The target, a ubiquitin-like domain-containing protein from Rummeliibacillus (possibly one domain of it): MNHKRVTIDFMQSGGGNYDIAISQKMTVKQLLQSLAASLHTSIDLNSVIKLPLKQKTMMPEDRFMDYSISNGELLVVYSEQDKKGES

The starting binder, a nanobody: EVQLVESGGGLVQPGGSLRLSCTASGMDARYKDMGWYRQAPGNQRELAATITSGGSTNYADSVKGRFTISRDKNTVYLQMNSLKPEDTAVYYCHLLEPAGGGVEIYYWGQGTQVTVSS

Modelled complex:
Amino acid sequence: MNHKRVTIDFMQSGGGNYDIAISQKMTVKQLLQSLAASLHTSIDLNSVIKLPLKQKTMMPEDRFMDYSISNGELLVVYSEQDKKGES
Amino acid sequence: EVQLVESGGGLVQPGGSLRLSCTASGMDARYKDMGWYRQAPGNQRELAATITSGGSTNYADSVKGRFTISRDKNTVYLQMNSLKPEDTAVYYCHLLEPAGGGVEIYYWGQGTQVTVSS
């Protein structure tokens, strides 16, 4: 099974960090849907995920398997507002 | 907010016993898998024992027959008997929350030190 242990970071929206296992076949949007339900909180499902260690940005429809995710990867979530902010 | 609070660590002589406790708050942990991991200096964190919501247990080979994991409501216990110097580590309580879609969230306590030394 192509699961990876990663840290997802919601600090940009004032949230916390979570240590999670994800299937590499999931899209960004699918991951955020699962987390929103479990954490009982609103998450902007159009958020992007930045991978600082790879200097890449994943769009909502992108699958983790297409980005060579490693165990220990950091996933930083940026909401619609955050991804428009360039200042 | 989910919090896991460990207790029961300390200094003990070889052959001694300790009982660790961990209580979860901020969620109903009765239906979640819980367990204990440990990390010795310079090593990776490794599984010691887990217990499912249904009571099924799993142990690292290095602790089988000496450690016993049990649970009651939101608390998990680790009874550690016949302790050896190689059991010296920080012991972390762990709770596994399924988040749907095959996603799992790992919650950790802050750790409690166990030192087995003459």
């Amino acid at each position: 099974m192509n699961h990876k242990r990663v840290t997802i970071d919601f600090m940009q929206s004032g949230g916390g960090n979570y240590d999670i296992a994800i299937s590499q076949k999931m899209t960004v949007k699918q991951l955020l849907q699962s987390l929103a339900a479990s954490l009982h909180t609103s998450i902007d499902l159009n958020s992007v995920i930045k991978l600082p260690l790879k200097q890449k940005t994943m769009m909502p429809e992108d699958r983790f398997m297409d980005y060579s995710i490693s165990n220990g990867e950091l996933l930083v979530v940026y909401s619609e507002q955050d991804k428009k902010g360039e200042s | 907010e989910v919090q896991l609070v460990e207790s029961g660590g300390g200094l003990v002589q070889p052959g001694g016993s300790l009982r660790l406790s961990c209580t979860a708050s901020g969620m109903d942990a009765r239906y979640k898998d819980m367990g204990w991991y440990r990390q010795a200096p310079g090593n990776q964190r490794e599984l010691a024992a887990t217990i499912t919501s249904g009571g099924s247990t799993n142990y690292a080979d290095s602790v089988k027959g000496r450690f016993t994991i049990s649970r009651d409501k939101n608390t998990v216990y680790l009874q550690m008997n016949s302790l050896k110097p190689e059991d010296t580590a920080v012991y972390y309580c762990h709770l596994l929350e399924p988040a749907g879609g095959g996603v799992e969230i790992y919650y950790w306590g802050q750790g409690t030190q166990v030192t087995v030394s003459s």

The site combined target strands (His3, Arg5 and Tyr18 to Ala21), a helical face (Gln30 to Ser38) and the loop residues Met26 and Leu39. The binder engaged it mainly through CDR3, where Glu104 and Tyr106 paired backbone to backbone with target Ala21 and Asp19, while Val103 and Ile105 met largely hydrophobic side chains. Numbering is sequential along each chain and follows no antibody scheme.

All structures and binding effects described here were computed, and none was measured in a laboratory. Each trial altered the best design so far, called the parent.

## Trial 1: G100P

G100P was predicted to bind better and was carried forward. Binder Gly100 had made a backbone hydrogen bond to Ser34 on the target helix. Proline kept that bond and added packing against the same serine, although binder Tyr106 lost its contact with target Ala21. Proline also restricts the backbone, which may have helped hold the loop in its bound shape.

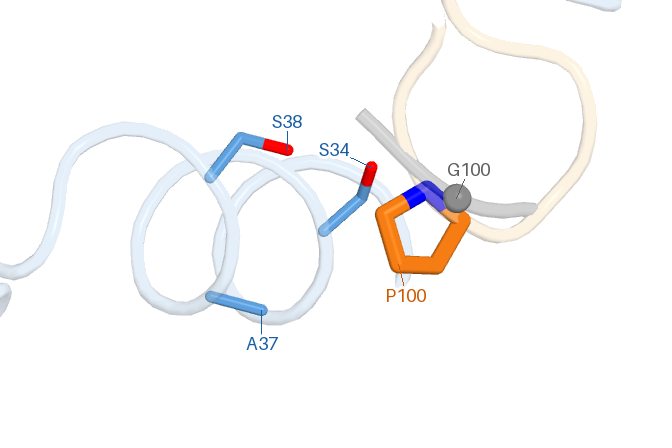
G100P with target Ser34, Ala37 and Ser38, showing the old residue in gray, the new one in orange and the target's residues in blue. The close-ups each come from a single predicted structure, whose polar contacts are dashed; the text goes by what most predictions agree on, which may be fewer bonds.

## Trial 2: Y107D

With Y107D, predicted affinity decreased sharply. Binder Tyr107 only grazed target Leu39 in the parent, though it had rested against target Tyr18 in the starting design. The aspartate variant could not be placed reliably on the target. Such light contact hardly explained the loss, but a short, charged side chain may be ill suited to these aromatic and aliphatic neighbors.

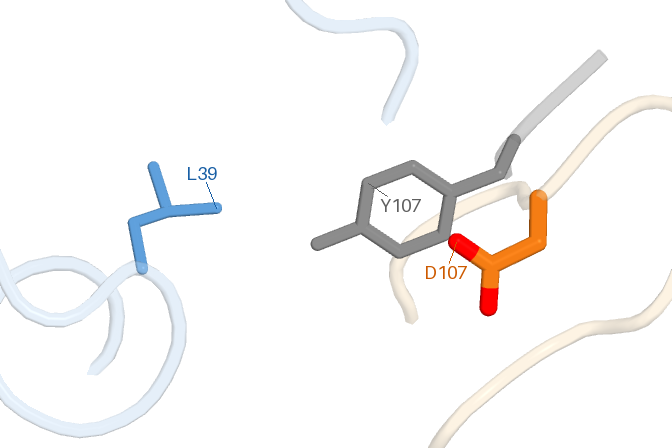
Y107D with target Leu39.

## Trial 3: A99Q

A99Q was predicted to be strongly deleterious. Binder Ala99 had lain just within reach of target Ser34 and Ser38, and with glutamine no dependable binding mode emerged. The space beside the helix may have been too tight for a longer side chain.

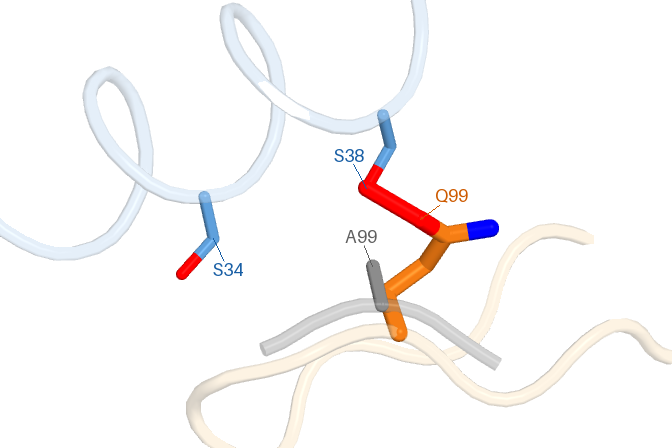
A99Q with target Ser34 and Ser38.

## Trial 4: I105F

The I105F variant was predicted to bind worse. Binder Ile105 had contacted target Ile20 and Leu35, and phenylalanine also reached Tyr18, Ser38 and Leu39. Elsewhere, binder Tyr37 gained contact with target Arg5, binder Val103 traded target Leu31 for Ile20, and binder Pro100 lost its packing against target Ser34. The ring touched more of the target, apparently at the cost of its neighbors' fit along the helix.

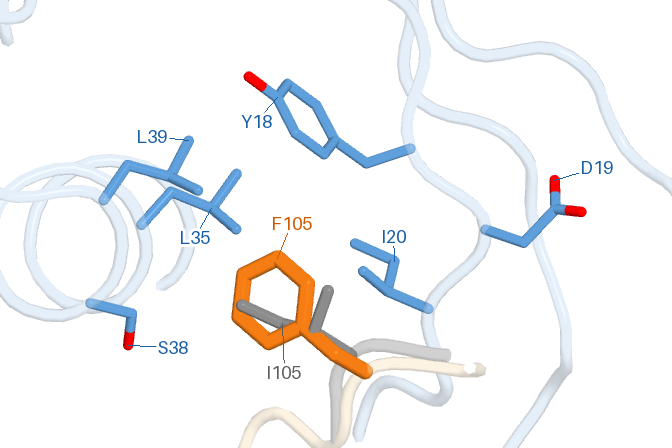
I105F with target Tyr18, Asp19, Ile20, Leu35, Ser38 and Leu39.

## Trial 5: Y106H

Y106H increased predicted affinity, and the variant became the parent. Like tyrosine, histidine lay against target Arg5, Asp19 and Ile20 and kept the backbone pairing with Asp19. The contacts therefore did not explain the gain. A smaller polar ring may simply have sat more comfortably beside the two charged residues.

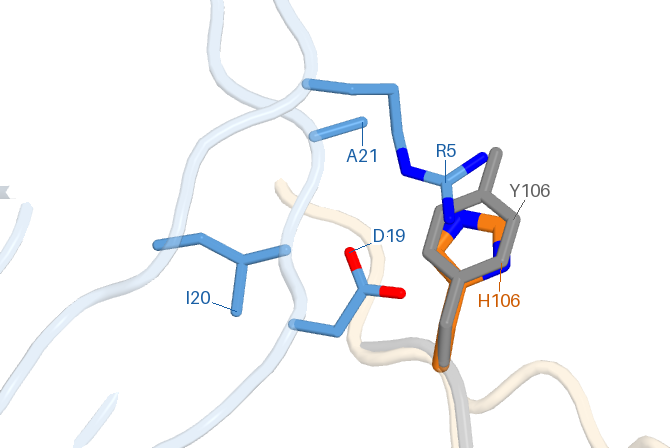
Y106H with target Arg5, Asp19, Ile20 and Ala21.

## Trial 6: P98L+G101L

The pair P98L+G101L was predicted to be beneficial, and both substitutions were kept. Binder position 98 only brushed target Ser38, before and after. At 101, glycine had scarcely reached target Met26, whereas leucine settled against both Met26 and Gln30. Covering the nonpolar methionine was a plausible source of the gain, but neither substitution was tested alone.

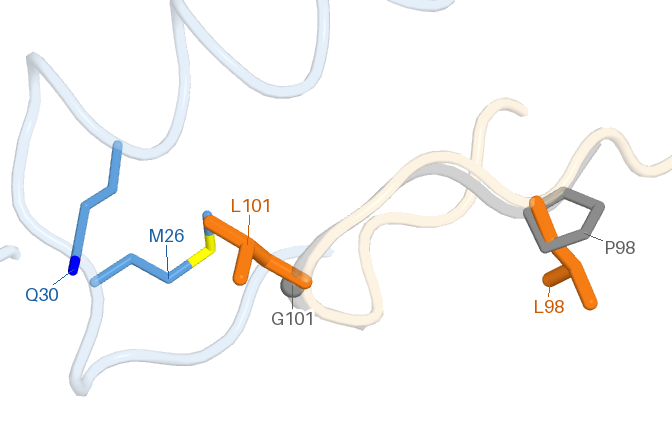
P98L+G101L with target Met26 and Gln30.

## Trial 7: L101V+G102E

L101V+G102E was predicted to bind far worse. The shorter valine lost target Gln30 and kept only a glancing contact with Met26. Glutamate preserved the backbone hydrogen bond from binder position 102 to target His3, while adding a negative charge and removing glycine's flexibility. The lost packing probably contributed, although its cost could not be separated from that of the glutamate.

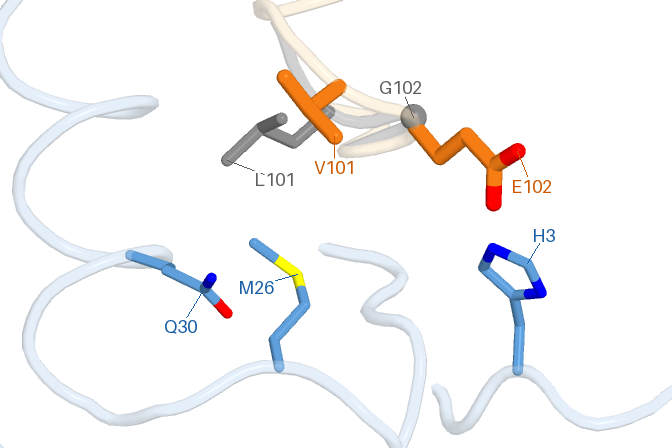
L101V+G102E with target His3, Met26 and Gln30.

## Trial 8: H106W

Predicted affinity decreased with H106W. Tryptophan retained histidine's contacts with target Arg5 and Asp19, including the backbone pairing, so no lost interaction accounted for the result. With tyrosine also having fared worse than histidine, this position appeared to favor a compact ring.

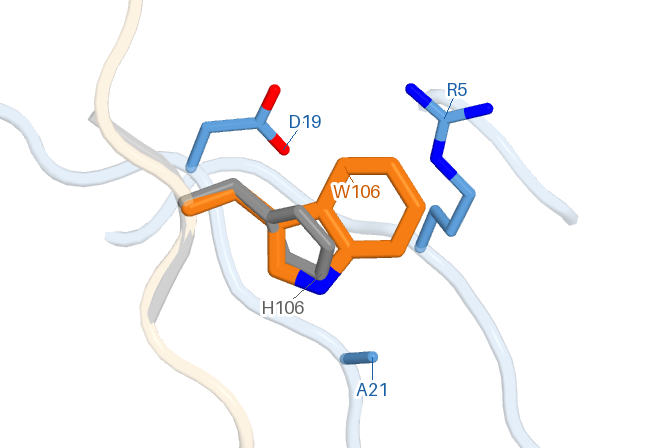
H106W with target Arg5, Asp19 and Ala21.

## Trial 9: A99I

A99I was predicted to be deleterious. Isoleucine pressed against target Ser34, Leu35 and Ser38, on a helix that alanine had only skimmed. In exchange, binder Pro100 lost its packing with target Ser34 and Ala37, and binder Val103 lost contact with the same serine. Together with A99Q, this suggested that bulk at 99 pried the neighboring residues off the helix.

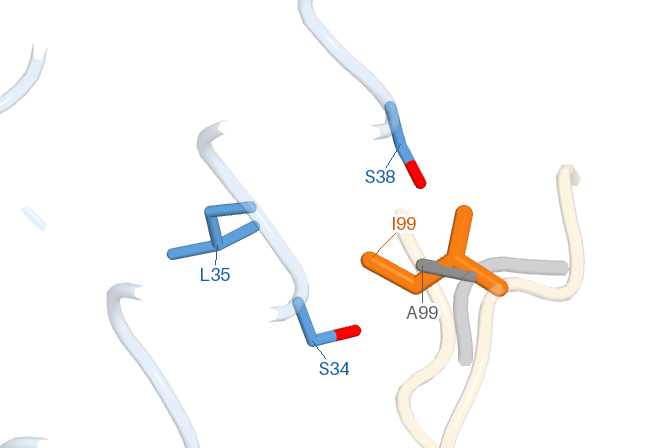
A99I with target Ser34, Leu35 and Ser38.

## Trial 10: L101S+H106Y

L101S+H106Y brought a large decrease in predicted affinity. Serine exchanged leucine's packing against target Met26 and Gln30 for a hydrogen bond to Ser34. Binder Pro100 lost its own bond to target Ser34, along with its packing there and at Ala37.

Tyrosine at 106 added contacts with target Ile20 and Ala21, and binder Tyr107 gained target Leu39, but these did not compensate. The loss probably combined a loosened hold on the helix with the reversal of the favorable Y106H.

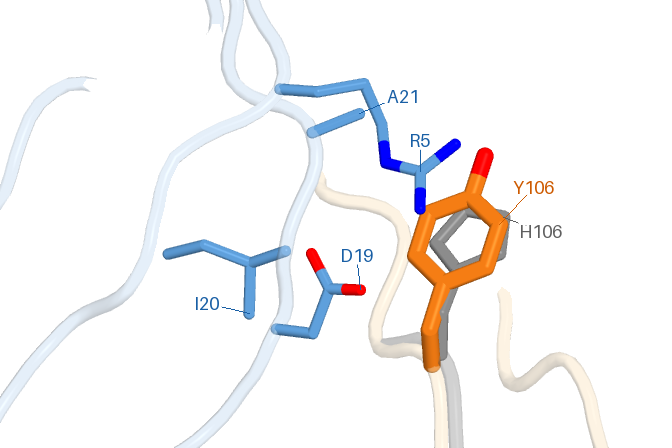
H106Y with target Arg5, Asp19, Ile20 and Ala21.

## Trial 11: K32H+E97Q

The K32H+E97Q variant was predicted to bind better and became the parent. Binder position 32, in CDR1, made no persistent target contact with either side chain. Binder Glu97 had only grazed target Ser38, whereas glutamine hydrogen-bonded to its backbone. An amide can donate a hydrogen bond to a backbone carbonyl and a carboxylate cannot, which offered a likely explanation without excluding a contribution from K32H.

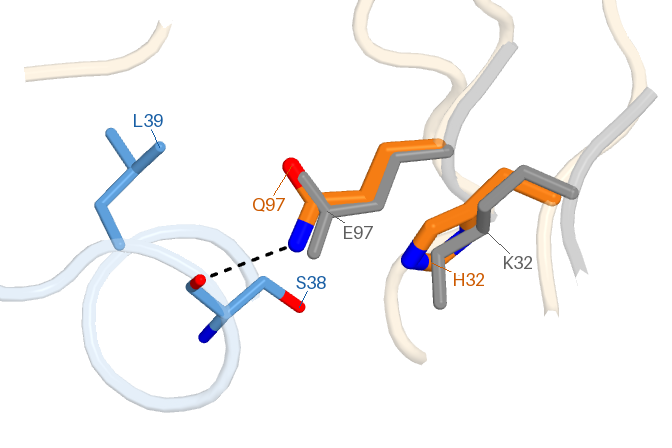
K32H+E97Q with target Ser38 and Leu39.

## Trial 12: V103S

V103S was predicted to bind far worse. Binder Val103 had nestled among target Met26, Leu31 and Ser34, and the serine variant yielded no trustworthy model of the complex. A small hydroxyl-bearing side chain would cover less of this mostly nonpolar patch and be costly to withdraw from water.

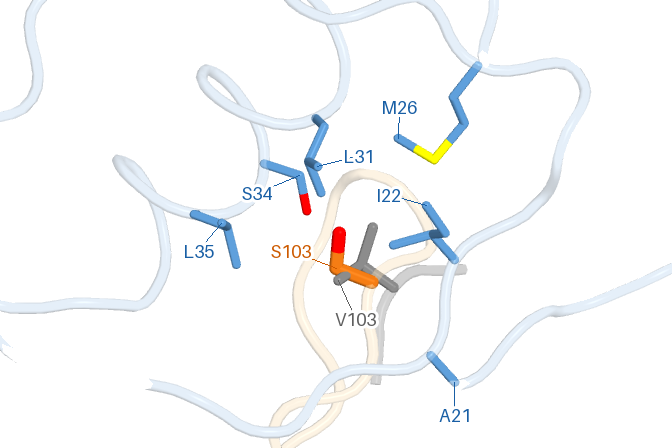
V103S laid onto the parent's pose, with target Ala21, Ile22, Met26, Leu31, Ser34 and Leu35.

## Trial 13: V103L

V103L decreased predicted affinity. Leucine kept target Leu31 and Ser34, gave up Met26, and reached Ile20, Ile22 and Leu35. Meanwhile binder Pro100 lost target Ala37, and binder Ile105 lost target Leu39. Retaining hydrophobic character was less damaging than introducing serine, but the extra length seemed to disturb the loop on both sides.

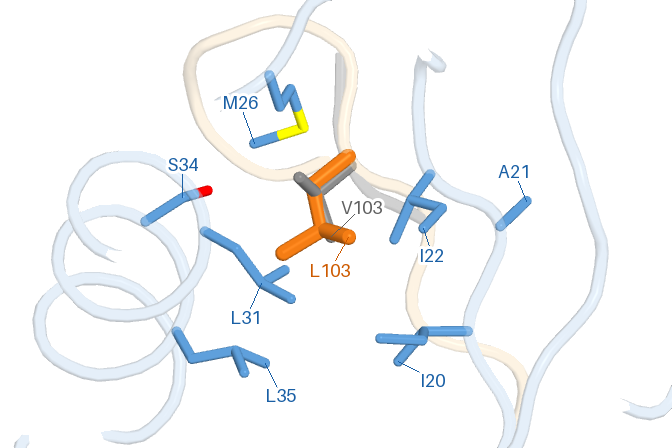
V103L with target Ile20, Ala21, Ile22, Met26, Leu31, Ser34 and Leu35.

## Trial 14: Q97E+H106W

Together, Q97E+H106W were predicted to be deleterious. Restoring glutamate removed the hydrogen bond to the backbone of target Ser38. Tryptophan kept the contacts with target Arg5 and Asp19, while binder Tyr107 came away from target Tyr18. Since H106W had been unfavorable alone, this trial did not establish the worth of the glutamine's bond.

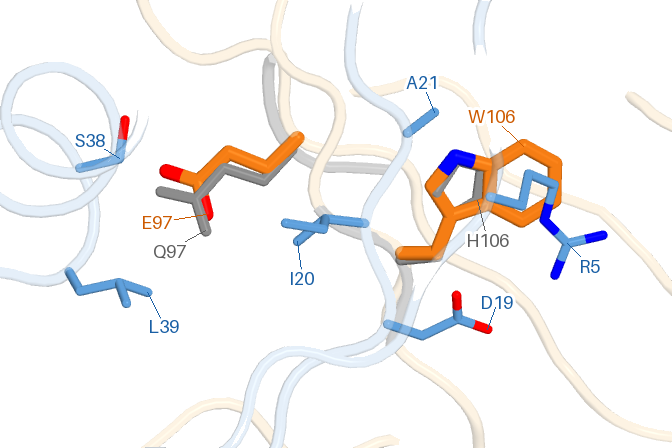
Q97E+H106W with target Arg5, Asp19, Ile20, Ala21, Ser38 and Leu39.

## Trial 15: V103D+I105R

Predicted affinity decreased steeply with V103D+I105R. In the parent, binder Val103 covered target Met26, Leu31 and Ser34, and binder Ile105 covered target Ile20, Leu35 and Leu39. The variant had no well-defined position on the target. Burying two charges against this largely hydrophobic surface was probably too costly, though the share of each remained unknown.

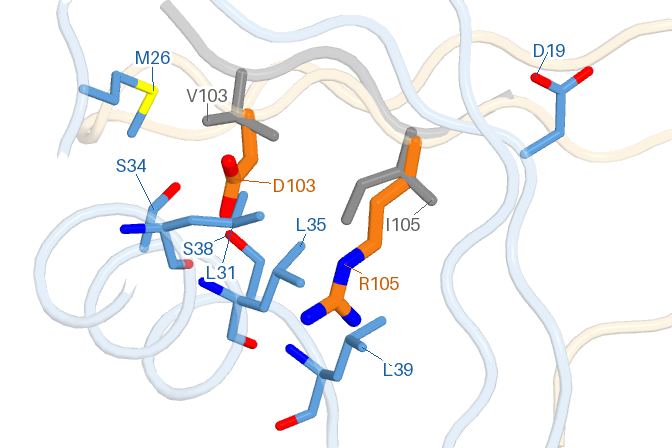
V103D+I105R laid onto the parent's pose, with target Asp19, Met26, Leu31, Ser34, Leu35, Ser38 and Leu39.

## Trial 16: E104D+Y107K

E104D+Y107K was predicted to be strongly deleterious. Aspartate maintained the backbone pairing with target Ala21 but lost the packing that the longer glutamate had made there. Lysine only brushed target Tyr18 and Leu39, where the binder's tyrosine had rested against Tyr18. Either loss could have mattered, although the result agreed with Y107D in suggesting that charge was a poor replacement for the ring.

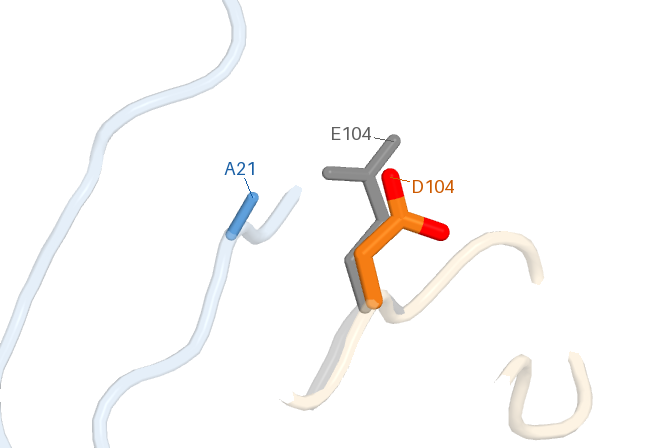
E104D with target Ala21.

## Trial 17: A99Q+E104N

The A99Q+E104N variant was predicted to bind far worse. Binder Ala99 had sat close to target Ser34 and Ser38, and binder Glu104 against target Ala21, but the new complex was too uncertain for contacts to be assigned. A99Q alone had behaved similarly, so little could be inferred about asparagine at 104.

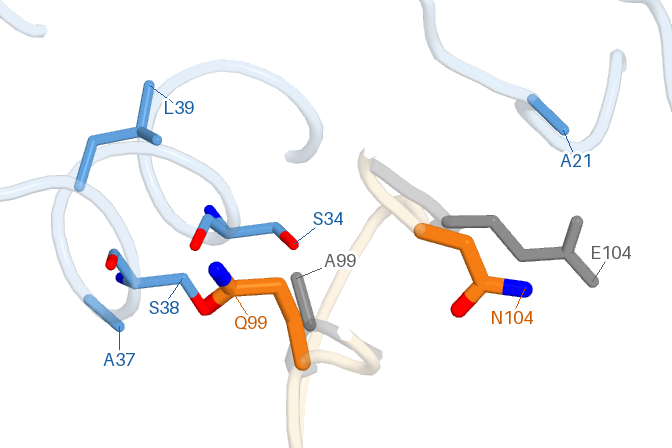
A99Q+E104N laid onto the parent's pose, with target Ala21, Ser34, Ala37, Ser38 and Leu39.

## Trial 18: G102R

G102R was predicted to be roughly neutral, and the parent was retained. Arginine kept the backbone hydrogen bond to target His3 and added no contact. Glycine thus seemed dispensable here, which pointed to the valine or the negative charge, more than to lost flexibility, as the problem in L101V+G102E.

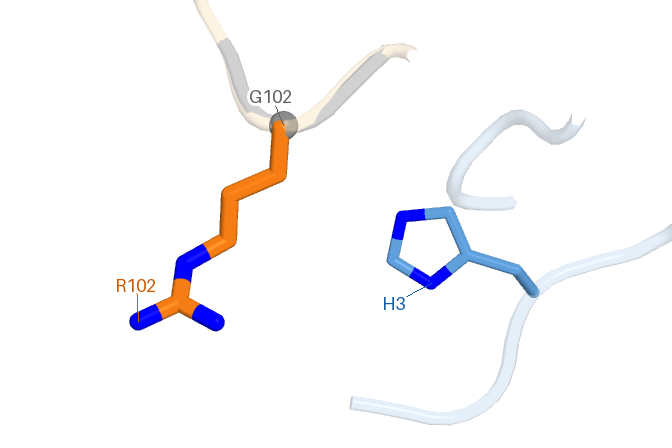
G102R with target His3.

## The resulting design

The best design overall came from trial 11: EVQLVESGGGLVQPGGSLRLSCTASGMDARYHDMGWYRQAPGNQRELAATITSGGSTNYADSVKGRFTISRDKNTVYLQMNSLKPEDTAVYYCHLLQLAPLGVEIHYWGQGTQVTVSS

It carried K32H+E97Q+P98L+G100P+G101L+Y106H and was predicted to bind far better than the starting nanobody, with a confidently modelled interface.

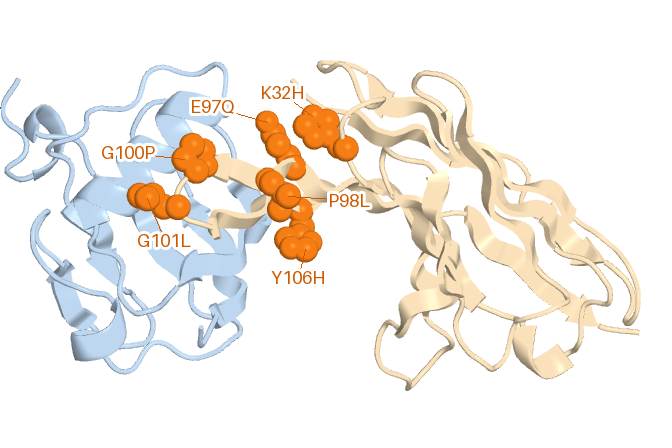
The final complex, with the target in pale blue, the binder in pale orange and the side chains that differ from the start as orange spheres.

## What the target asked of a binder

The predictions favored a CDR3 that paired its backbone with target Asp19 and Ala21 while covering the hydrophobic surface between strand and helix. Medium-sized, branched aliphatic side chains suited the center: binder Val103 against target Met26 and Leu31, and binder Ile105 against target Ile20, Leu35 and Leu39.

Along the helix, the favored binder had a small alanine at 99, proline at 100, a leucine at 101 long enough to reach target Met26 and Gln30, and a hydrogen-bond donor at 97. The evidence for the last two came only from paired substitutions. Along the strand, histidine was preferred to larger rings at 106, binder Tyr107 lay against target Tyr18, and binder Glu104 lay against target Ala21. Binder Trp108 hydrogen-bonded to target Asp19 but was never varied, and position 102, which acted through its backbone, tolerated arginine.

The predictions disfavored extra bulk at 99, 103, 105 and 106, as well as variants with polarity or charge in the hydrophobic center, a shorter side chain at 101, or a charge in place of Tyr107. Larger side chains at 99, 103 and 105 gained contacts while their neighbors lost others, so the fit of the whole loop appeared to matter more than the reach of any one residue.